# Supplementary Note: Single-Residue Determinants of a Modelled Antibody Interface with a DUF2007 Domain-Containing Protein

The target is the DUF2007 domain-containing protein from Thermoplasmata, shown here as a sequence that may be one domain of it: MVYAIFRIEPSNAAKINDVLKDELANRQSVLTRDAGSLGMDGNALYFKVEGSEQGVERAAEILKENGGGVKMPESEAAAINRKIIEEEENAADGMGMIFG

The starting binder is an antibody Fv, numbered sequentially along each chain, with H: and L: marking heavy- and light-chain residues and unprefixed residues belonging to the target: VH: DVQLQESGPSLVKPSQTLSLTCSVTGDSISDGFWSWIRKFPGNRLEYMGYVYDDDNPHYNPSLKSRISITRDTSKNQYYLDLNSVTTEDTATYYCANNQFDYWGQGTLVTVSA VL: DIVLTQSPATLSVTPGNSVSLSCRASQSIMGYLHWYQQKSHESPRLLIKYTDIRESGIPSRFSGSGSGTDFTLSINSVETEDFGMYFCQQNFVRNPTFGGGTKLEIK

Structure prediction before any mutation:
């Protein structure tokens, strides 16, 4: 199982829909978080796609072709992914604080 | 077209293990997220969990000590095992992909002495 | 768990009229809200995903809207085939939850 994280400007949020409509990419696990909910500055959205190599690459191709977002480099993606996992773990516990 | 079909017993005794099979046609299960959902009397739906591969299942925390979801890619099937059932586990059981756009027809399982 | 509250529990309508069904989340779910129809003795059928994306094959009289915590399924000019149960569902977190449903019935 592999993943990628895309930085999406809010004005481009609707372009994520092309991923959600694609027959291969929409079989993957997807989520979106805003910068504030991850404790980050700015107003960008972070879109994570996780699953098969082919499905994740398909999502990347779509967002490159439609100009919807920028694939994060591996080290930045890993840092953002840790924040997403922490948020999910706090929500699952029902004891975490949900804010940026 | 992707199609899912549940199979298994319709009656299970308390304390036994409920075991169901989902047969998938029209797509391979190898690279997908595959789920079980149940509907109780009174129209309450409960997500039970998914399997992706042997190392990547996810279970509803309320069921975690009793549930196992596994797959067999050679048969294109995935399975639900729910241990130590009680009458409160009486429900219609559905298999579905984890995006919930493909559902099986559902199978009613009654837990009764 | 994220609680989804659907209202009304039952909605009676004459065919040809339009209706709106409400789903409210206990916290923001950023548009990760999906709508299903379930008729008697059938499995759920996905209508709308991610707030407002109509699933392939779903008639255009169905539409979704909302944001954050408040979501609406709209049915323009209800047809006799539309009667049944409607559920909302969130997958903002890894443990999805469903609303209690709205029964759409003939007036």
């Amino acid at each position: 199982m592999v993943y990628a994280i895309f930085r999406i400007e809010p004005s481009n949020a609707a372009k994520i829909n092309d991923v959600l409509k694609d027959e291969l990419a929409n079989r993957q696990s997807v989520l979106t978080r805003d910068a504030g909910s991850l404790g980050m500055d700015g107003n960008a959205l972070y879109f994570k796609v996780e699953g098969s190599e082919q499905g994740v690459e398909r999502a990347a191709e779509i967002l490159k072709e439609n100009g919807g977002g920028v694939k994060m480099p591996e080290s930045e993606a890993a840092a953002i992914n840790r924040k997403i996992i922490e948020e999910e773990e706090n929500a699952a516990d029902g004891m975490g604080m949900i804010f940026g | 077209d992707v199609q899912l079909q549940e199979s298994g017993p319709s009656l299970v005794k308390p304390s036994q293990t409920l075991s169901l099979t989902c047969s998938v046609t029209g797509d391979s299960i190898s690279d997908g997220f595959w789920s079980w959902i149940r509907k109780f009397p009174g129209n309450r739906l409960e997500y039970m969990g998914y399997v992706y591969d042997d190392d990547n299942p996810h279970y509803n925390p309320s069921l975690k000590s009793r549930i196992s979801i596994t797959r067999d890619t050679s048969k294109n099937q995935y399975y639900l095992d729910l241990n130590s059932v009680t009458t409160e586990d009486t429900a219609t059981y559905y298999c579905a992909n984890n995006q919930f756009d493909y559902w099986g027809q559902g199978t009613l399982v009654t837990v009764s002495a | 768990d994220i609680v989804l509250t659907q209202s009304p529990a039952t909605l009676s309508v004459t065919p040809g009229n339009s209706v709106s069904l409400s789903c409210r989340a206990s916290q923001s779910i950023m548009g990760y809200l999906h709508w299903y129809q379930q008729k008697s003795h059938e499995s759920p059928r996905l209508l709308i995903k991610y707030t407002d994306i109509r699933e392939s094959g779903i008639p255009s009289r169905f539409s979704g809207s909302g944001s954050g915590t408040d979501f609406t399924l709209s049915i323009n000019s209800v047809e006799t085939e539309d009667f049944g149960m409607y559920f909302c569902q969130q997958n903002f977190v890894r443990n999805p939850t469903f609303g209690g449903g709205t029964k759409l019935e003939i007036k």

All structures, contacts and effects on binding described here are the output of a structure prediction model; none has been measured in a laboratory.

## CDR-L2, CDR-L3 and CDR-H1

The first variant carries L:isoleucine 53 to valine and L:phenylalanine 92 to tyrosine. In the parent, L:Ile53 packs against the target's Asn17, Leu20 and Lys21, while L:Phe92 lies against Arg33 and hydrogen-bonds to it through its own backbone. The variant is a far poorer predicted binder, and the parent is kept. L:Tyr92 preserves everything L:Phe92 did, but L:Val53 has no lasting contact with the target. The shorter side chain may no longer reach, although the pair does not separate the two effects.

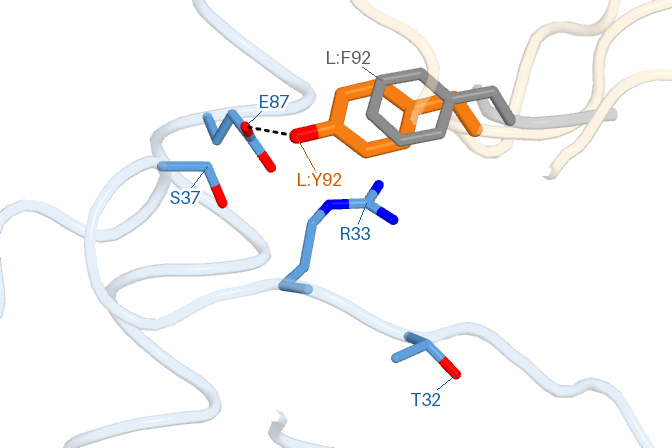
L:phenylalanine 92 to tyrosine near target residues Thr32, Arg33, Ser37 and Glu87, with the old side chain gray, the new one orange and the target blue. Only one of the repeated predictions is pictured each time, with dashes for its possible hydrogen bonds; the text counts only contacts that most of the models share.

The next variant combines H:phenylalanine 33 to tyrosine with H:histidine 58 to phenylalanine. H:Phe33 packs on Met1, Gln28, Ser29 and Gly51; H:His58 has no steady contact with the target. This variant ranks lower than the parent, which stays in place. H:Tyr33 gives up Gly51 but gains a side-chain hydrogen bond to the backbone of Glu50, H:Gln99 picks up contacts with Asn26, and H:Phe58 remains out of contact. Nothing in these contacts accounts for the decline.

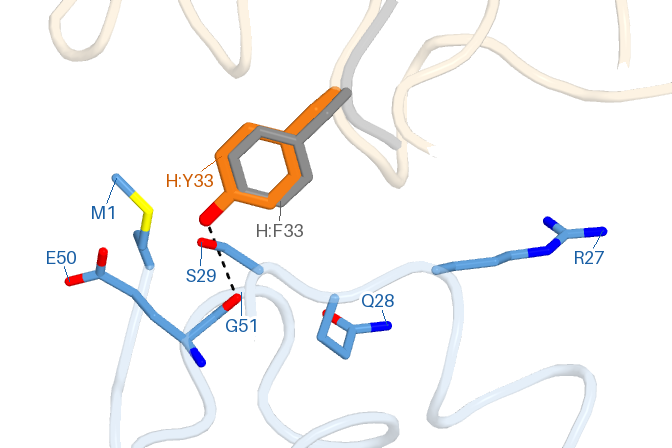
H:phenylalanine 33 to tyrosine, with target residues Met1, Arg27, Gln28, Ser29, Glu50 and Gly51.

## CDR-H3 and the light chain

H:aspartate 101 to serine is paired with L:tyrosine 50 to isoleucine. H:Asp101 forms a salt bridge with the target's Arg27, and L:Tyr50 packs on Leu20 and Val30. Predicted binding is much weaker, so the parent is retained. H:Ser101 makes no steady contact, and L:Ile50 keeps Leu20 but loses Val30. H:Gln99 moves from Arg27 towards Asn26, and H:Asn98 gains a hydrogen bond to the backbone of Gln28. Serine carries no charge to pair with Arg27, a likely contributor, though the light-chain substitution may also matter.

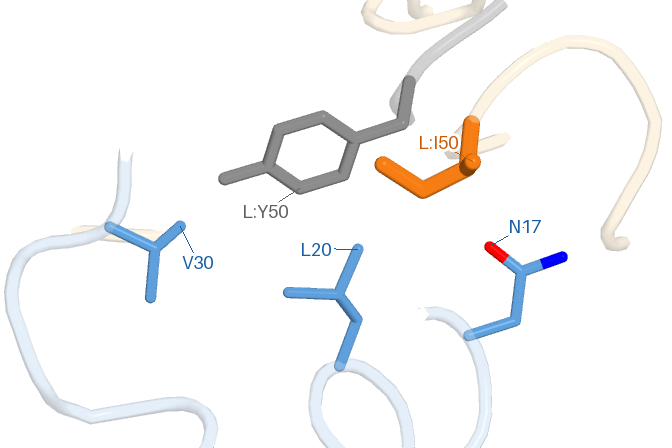
L:tyrosine 50 to isoleucine, with target residues Asn17, Leu20 and Val30.

Another variant has H:tyrosine 102 to leucine and L:phenylalanine 92 to leucine. H:Tyr102 makes only marginal contact with Arg27, whereas L:Phe92 has the packing and backbone hydrogen bond to Arg33 already described. The modelled interface deteriorates sharply, and the parent is unchanged. H:Leu102 touches nothing steadily; L:Leu92 loses the hydrogen bond and the packing, leaving slight contact with Leu31, Thr32 and Arg33. Losing an aromatic ring beside Arg33 is a plausible part of the cause.

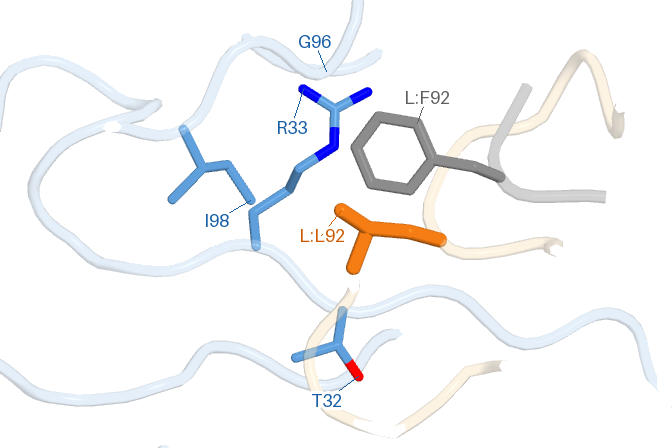
L:phenylalanine 92 to leucine, with target residues Thr32, Arg33, Gly96 and Ile98.

H:glutamine 99 to asparagine now appears with L:proline 96 to lysine. H:Gln99 packs on Arg27 and uses its side chain to hydrogen-bond to the backbone of Arg27 and Gln28; L:Pro96 does not contact the target steadily. The pair is a better predicted binder and becomes the new parent. Yet H:Asn99 has only faint contact with Asn26 and Arg27, and L:Lys96 has none that lasts. H:Asn98 does gain a hydrogen bond to the backbone of Gln28, but the contacts as a whole do not clearly explain the improvement.

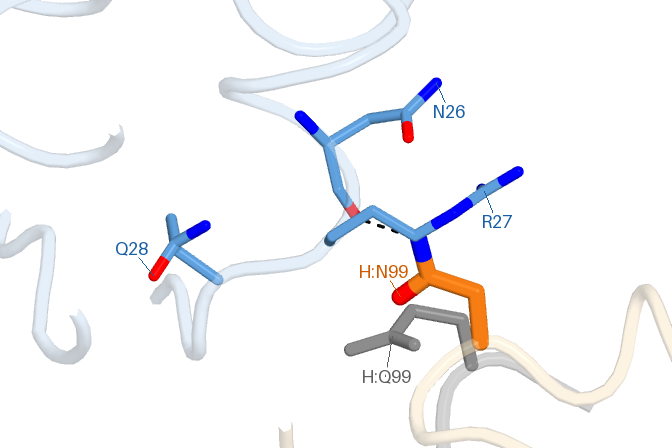
H:glutamine 99 to asparagine, with target residues Asn26, Arg27 and Gln28.

On this parent, H:asparagine 99 to proline is combined with L:phenylalanine 92 to leucine. H:Asn99 has its faint contacts with Asn26 and Arg27, and L:Phe92 still packs on and hydrogen-bonds to Arg33. The variant ranks lower and is not carried forward. H:Pro99 packs on Arg27, and H:Asn98 gains a hydrogen bond to that residue's backbone. L:Leu92 keeps its backbone hydrogen bond but not its packing, so the missing aromatic ring may again contribute.

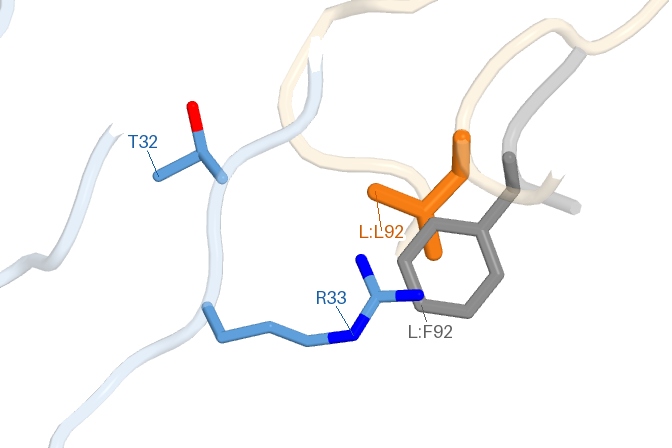
L:phenylalanine 92 to leucine, with target residues Thr32 and Arg33.

The following variant joins H:histidine 58 to phenylalanine and H:asparagine 98 to histidine. H:His58 is out of steady contact, while the side chain of H:Asn98 hydrogen-bonds to the backbone of Gln28. Together the substitutions are predicted to be advantageous, and this variant becomes the parent. H:His98 exchanges the hydrogen bond for packing on Ser29, and the neighbouring H:Asn99 gains a hydrogen bond to the side chain of Asn26. H:Phe58 still has no steady contact. The visible changes lie around H:98, but the pair does not prove that this position is responsible.

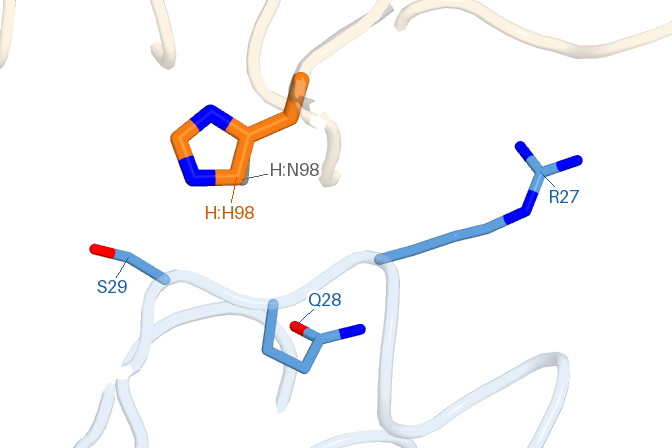
H:asparagine 98 to histidine, with target residues Arg27, Gln28 and Ser29.

## CDR-H2, CDR-H1 and the light-chain loops

Three substitutions come together here: H:tyrosine 52 to glutamine, H:tyrosine 102 to leucine and L:tyrosine 50 to asparagine. H:Tyr52 packs on Met1 and Gly51 and hydrogen-bonds to the backbone of Ser52. H:Tyr102 makes marginal contact with Arg27, and L:Tyr50 packs on Leu20 and Val30. The variant ranks far below the parent, which is retained. H:Gln52 keeps Met1 and hydrogen-bonds to the backbone of Glu50, H:Leu102 contributes no steady contact, and L:Asn50 only grazes Asn17 and Leu20. The binder also shifts on the target, and H:Asp31 loses Ser52. Replacing aromatic rings with smaller side chains probably weakens the packing.

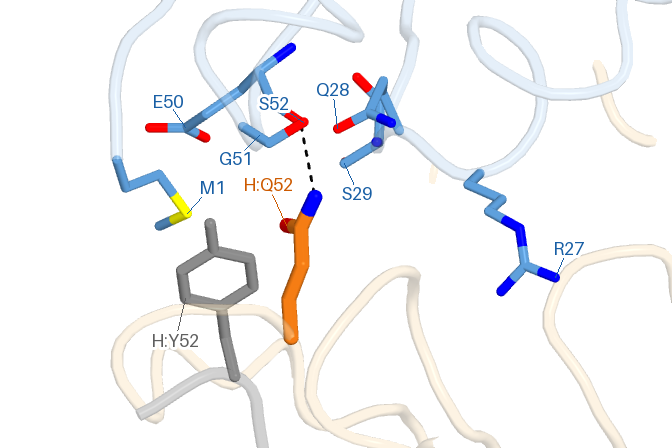
H:tyrosine 52 to glutamine, with target residues Met1, Arg27, Gln28, Ser29, Glu50, Gly51 and Ser52.

L:methionine 30 to leucine, L:tyrosine 50 to methionine and L:phenylalanine 92 to glutamate form the next variant. L:Met30 packs on Thr32, L:Tyr50 on Leu20 and Val30, and L:Phe92 on Arg33, with its backbone hydrogen bond. Predicted binding is far weaker; the parent stands. L:Leu30 retains Thr32 and L:Met50 retains Leu20 but not Val30. L:Glu92 forms a salt bridge with Arg33 and a backbone hydrogen bond with Thr32, yet the pose moves and L:Tyr32 no longer packs on Val30 and Leu31. Matching charge at L:92 apparently does not make up for the other losses.

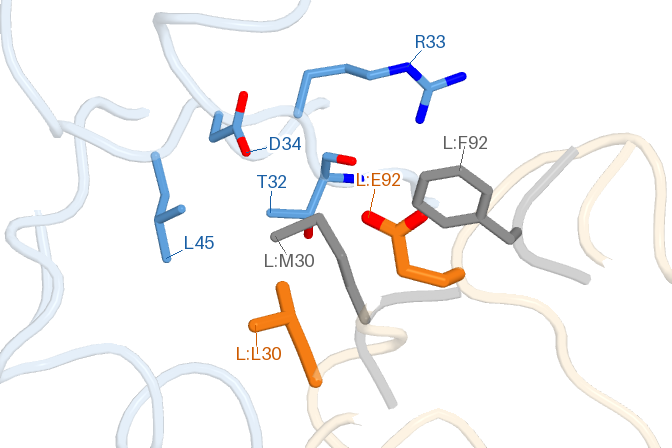
L:phenylalanine 92 to glutamate and L:methionine 30 to leucine, with target residues Thr32, Arg33, Asp34 and Leu45.

In the next case, H:phenylalanine 33 to tryptophan accompanies L:tyrosine 32 to arginine. H:Phe33 packs on Met1, Gln28, Ser29, Glu50 and Gly51. L:Tyr32 packs on Val30, Leu31 and Thr32, and its side chain hydrogen-bonds to both the backbone and side chain of Thr32. The combination is predicted to be severely damaging, and the parent is kept. H:Trp33 reaches only Met1, Ser29 and Glu50, and L:Arg32 has slight contact with Leu31 and Thr32. A charged side chain is probably a poor substitute for an aromatic one beside Val30 and Leu31, though the tryptophan may share the blame.

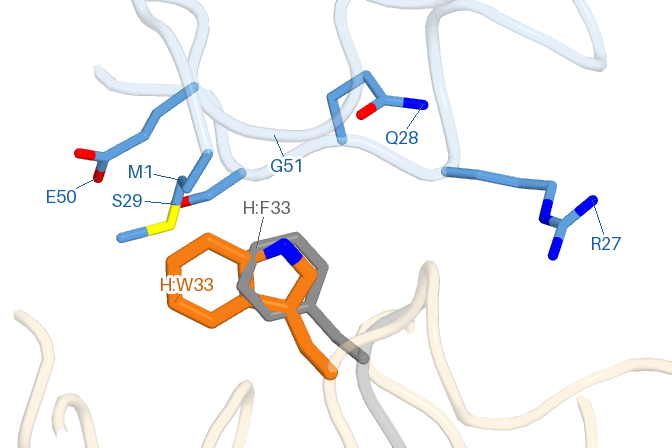
H:phenylalanine 33 to tryptophan, with target residues Met1, Arg27, Gln28, Ser29, Glu50 and Gly51.

H:asparagine 99 to serine, L:phenylalanine 92 to isoleucine and L:arginine 94 to serine are then introduced together. H:Asn99 hydrogen-bonds to the backbone and side chain of Asn26, L:Phe92 engages Arg33 as before, and L:Arg94 forms a salt bridge with Glu88. This is a much poorer predicted binder, and the parent does not change. H:Ser99 is left with marginal contacts, and L:Ile92 keeps the backbone hydrogen bond without the packing. L:Ser94 hydrogen-bonds to Glu88 but cannot supply the lost positive charge. Any of these losses could contribute.

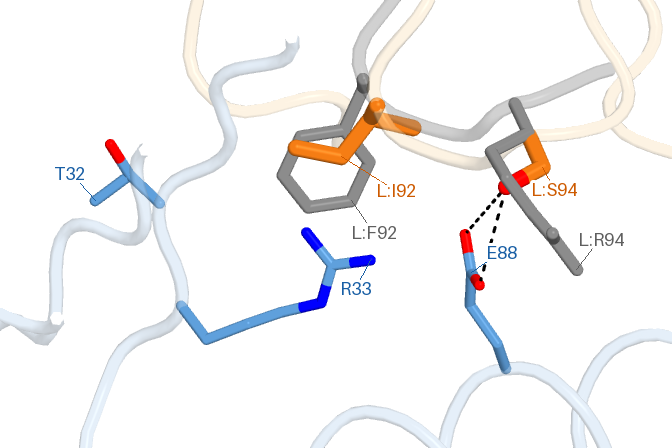
L:phenylalanine 92 to isoleucine and L:arginine 94 to serine, with target residues Thr32, Arg33 and Glu88.

H:tyrosine 52 to valine is tested with L:isoleucine 53 to asparagine. H:Tyr52 contacts Met1, Gly51 and the backbone of Ser52, and L:Ile53 packs on Asn17 and Lys21. The modelled interface becomes far worse, leaving the parent in place. H:Val52 keeps only Met1, L:Asn53 has faint contact with Lys21, and the pose shifts. Smaller or more polar side chains probably fill these positions less well.

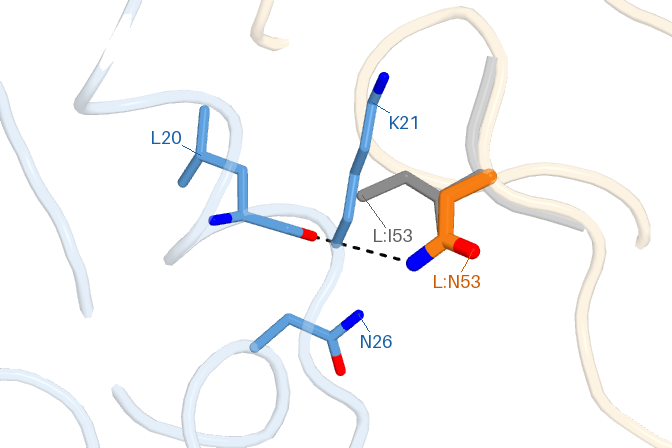
L:isoleucine 53 to asparagine, with the old binder laid onto the new pose and target residues Leu20, Lys21 and Asn26 shown.

A further variant contains H:phenylalanine 33 to tryptophan, L:tyrosine 32 to phenylalanine and L:arginine 94 to glycine. The replaced residues respectively cover the Met1, Gln28, Ser29, Glu50 and Gly51 surface; pack on Val30 and Leu31 and hydrogen-bond to Thr32; and pair in charge with Glu88. It ranks far lower than the parent, which remains. The model does not settle on a reliable arrangement, so no new contacts can be read. Glycine has no side chain with which to pair with Glu88, but the contribution of each substitution is unresolved.

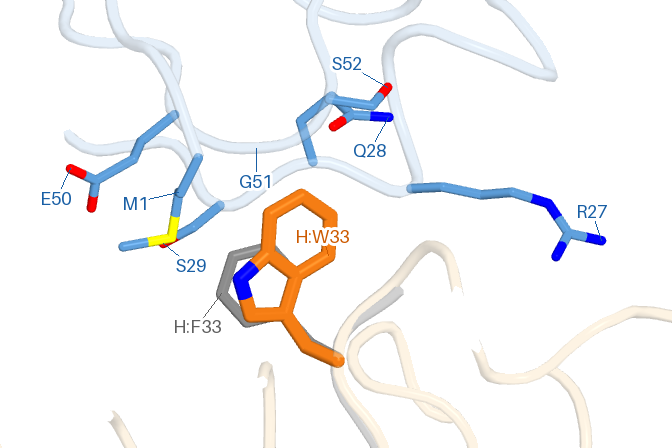
H:phenylalanine 33 to tryptophan, with the variant laid onto the earlier design's pose and target residues Met1, Arg27, Gln28, Ser29, Glu50, Gly51 and Ser52 shown.

## CDR-L2, CDR-L1 and CDR-H3

L:isoleucine 53 to valine and L:phenylalanine 92 to tyrosine return as a pair, now on the altered parent. L:Ile53 packs on Asn17 and Lys21; L:Phe92 packs on and hydrogen-bonds to Arg33. The variant is a poorer predicted binder, and the parent is retained. L:Val53 again lacks steady contact, whereas L:Tyr92 keeps its contacts and adds a hydrogen bond to Glu87. H:Asn99 loses its hydrogen bond to the side chain of Asn26. The shorter side chain at L:53 is the more likely weakness.

Next come H:histidine 98 to phenylalanine and L:tyrosine 32 to tryptophan. H:His98 packs on Ser29, and L:Tyr32 combines packing on Val30, Leu31 and Thr32 with hydrogen bonds to Thr32. Predicted binding falls steeply, and the substitutions are not kept. H:Phe98 packs on Gln28 and Ser29, while L:Trp32 packs more widely, reaching Leu20, but loses the hydrogen bonds to Thr32. That polar loss may outweigh the added aromatic surface.

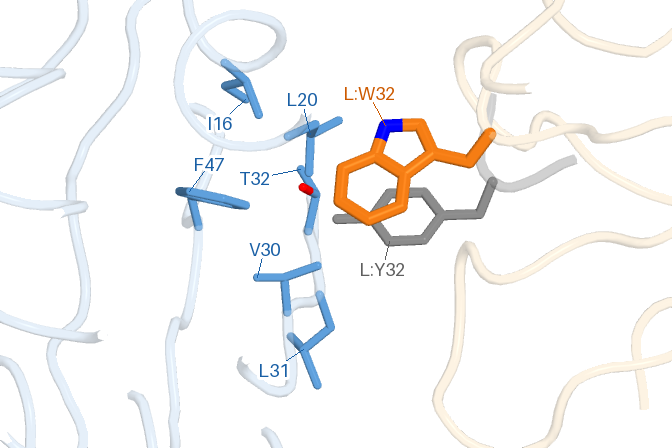
L:tyrosine 32 to tryptophan, with target residues Ile16, Leu20, Val30, Leu31, Thr32 and Phe47.

H:asparagine 99 to glutamate is joined by L:isoleucine 53 to glutamine. H:Asn99 hydrogen-bonds to Asn26, and L:Ile53 packs on Asn17 and Lys21. The variant is predicted to bind far less well, so the parent persists. H:Glu99 packs on Asn26 and Arg27 and hydrogen-bonds to the backbone of Arg27; L:Gln53 hydrogen-bonds to Asn17 but no longer packs. Exchanging a hydrophobic side chain for a polar one at L:53 may be costly, but the pair leaves this open.

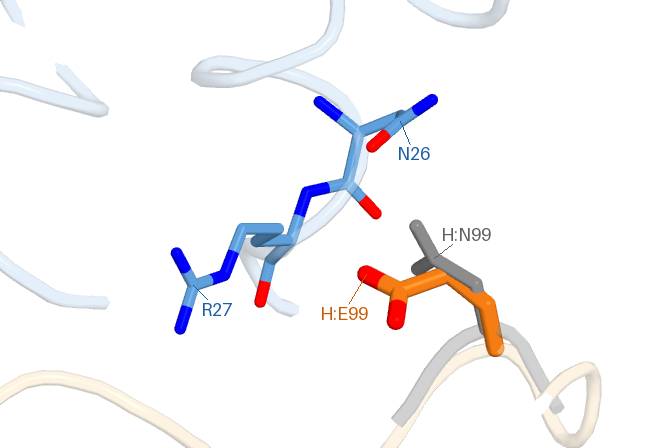
H:asparagine 99 to glutamate, with target residues Asn26 and Arg27.

## CDR-H1, CDR-L3 and CDR-H2

H:glycine 32 to aspartate, H:phenylalanine 33 to tyrosine and L:phenylalanine 92 to tyrosine are combined. H:Gly32 has no steady contact, H:Phe33 packs on Met1, Gln28, Ser29, Glu50 and Gly51, and L:Phe92 engages Arg33. The modelled interface improves, and this variant becomes the parent. H:Asp32 makes slight contact with Arg27, and L:Tyr92 preserves the Arg33 contacts. H:Tyr33 retains most of the packing and hydrogen-bonds to the backbone of Glu50, which may help. The same change at H:33 accompanied a decline earlier, so its benefit probably depends on context.

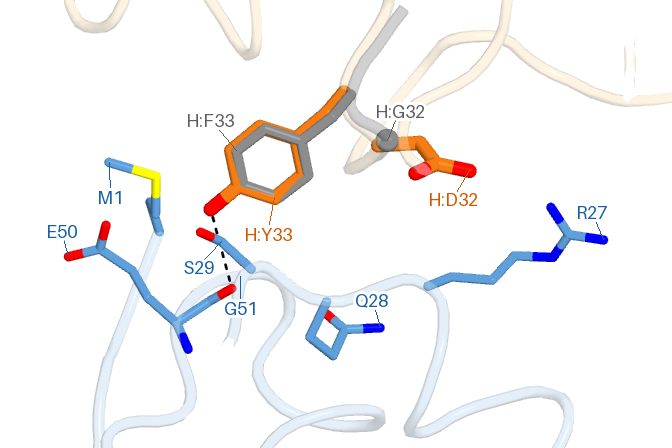
H:phenylalanine 33 to tyrosine and H:glycine 32 to aspartate, with target residues Met1, Arg27, Gln28, Ser29, Glu50 and Gly51.

H:tyrosine 52 to phenylalanine is paired with H:tyrosine 102 to threonine. H:Tyr52 packs on Met1 and Gly51 and hydrogen-bonds to the backbone of Ser52; H:Tyr102 has marginal contact with Arg27. The pair is predicted to be tolerated, ranking level with the parent, but it is not carried forward. H:Phe52 keeps the packing without the hydrogen bond, and H:Thr102 has no steady contact. Retaining the aromatic ring at H:52 may explain why little changes.

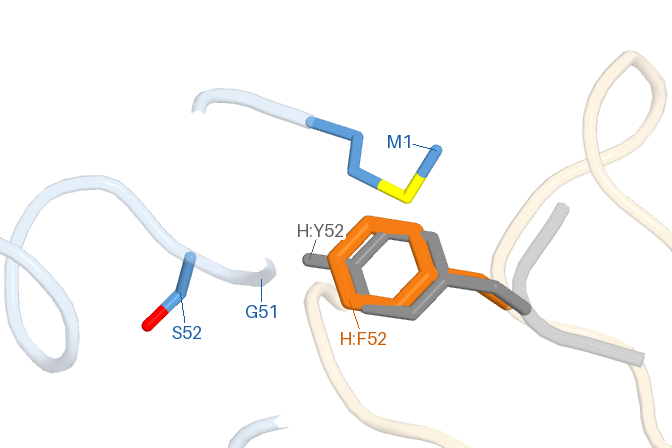
H:tyrosine 52 to phenylalanine, with target residues Met1, Gly51 and Ser52.

The best predicted design is therefore the parent of that comparison. It carries aspartate, tyrosine, phenylalanine, histidine and asparagine at H:32, H:33, H:58, H:98 and H:99, with tyrosine and lysine at L:92 and L:96, and ranks far better than the starting design: VH: DVQLQESGPSLVKPSQTLSLTCSVTGDSISDDYWSWIRKFPGNRLEYMGYVYDDDNPFYNPSLKSRISITRDTSKNQYYLDLNSVTTEDTATYYCANHNFDYWGQGTLVTVSA VL: DIVLTQSPATLSVTPGNSVSLSCRASQSIMGYLHWYQQKSHESPRLLIKYTDIRESGIPSRFSGSGSGTDFTLSINSVETEDFGMYFCQQNYVRNKTFGGGTKLEIK

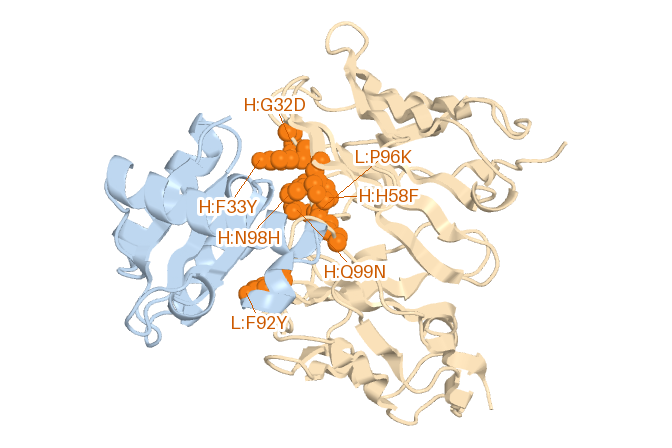
The complete modelled complex, with the target pale blue, the binder pale orange and the side chains that differ from the start shown as orange spheres.

## What this target wants from a binder

The predictions favor aromatic side chains at several positions. At H:33 and H:52, tyrosine covers the surface around Met1 and Gly51 while hydrogen-bonding to the target's backbone. Phenylalanine also appears workable at H:52, whereas glutamine and valine occur only in much weaker combinations, as does tryptophan at H:33. At L:92, tyrosine or phenylalanine suits Arg33 better than leucine, isoleucine or glutamate.

L:Tyr32 is best left alone: its packing on Val30 and Leu31 and its hydrogen bonds to Thr32 are not matched by arginine, tryptophan or, apparently, phenylalanine. L:Tyr50 is also favored over isoleucine, asparagine and methionine, all seen in poor combinations. L:53 favors isoleucine; valine, asparagine and glutamine all accompany declines.

Charge matters at the edges of this picture. An acidic H:Asp101 suits Arg27, and a basic L:Arg94 suits Glu88; substitutions that remove either charge appear only in far weaker variants. In CDR-H3, asparagine at H:99 and histidine at H:98 are the favored choices.

Most substitutions arrived together, so these preferences remain provisional. H:58 and L:96 make no steady contact, and their individual effects are unknown. The safest reading is to preserve the aromatic and charged anchors, avoid shortening L:Ile53, and not assume that a larger ring or an extra hydrogen bond will improve predicted binding.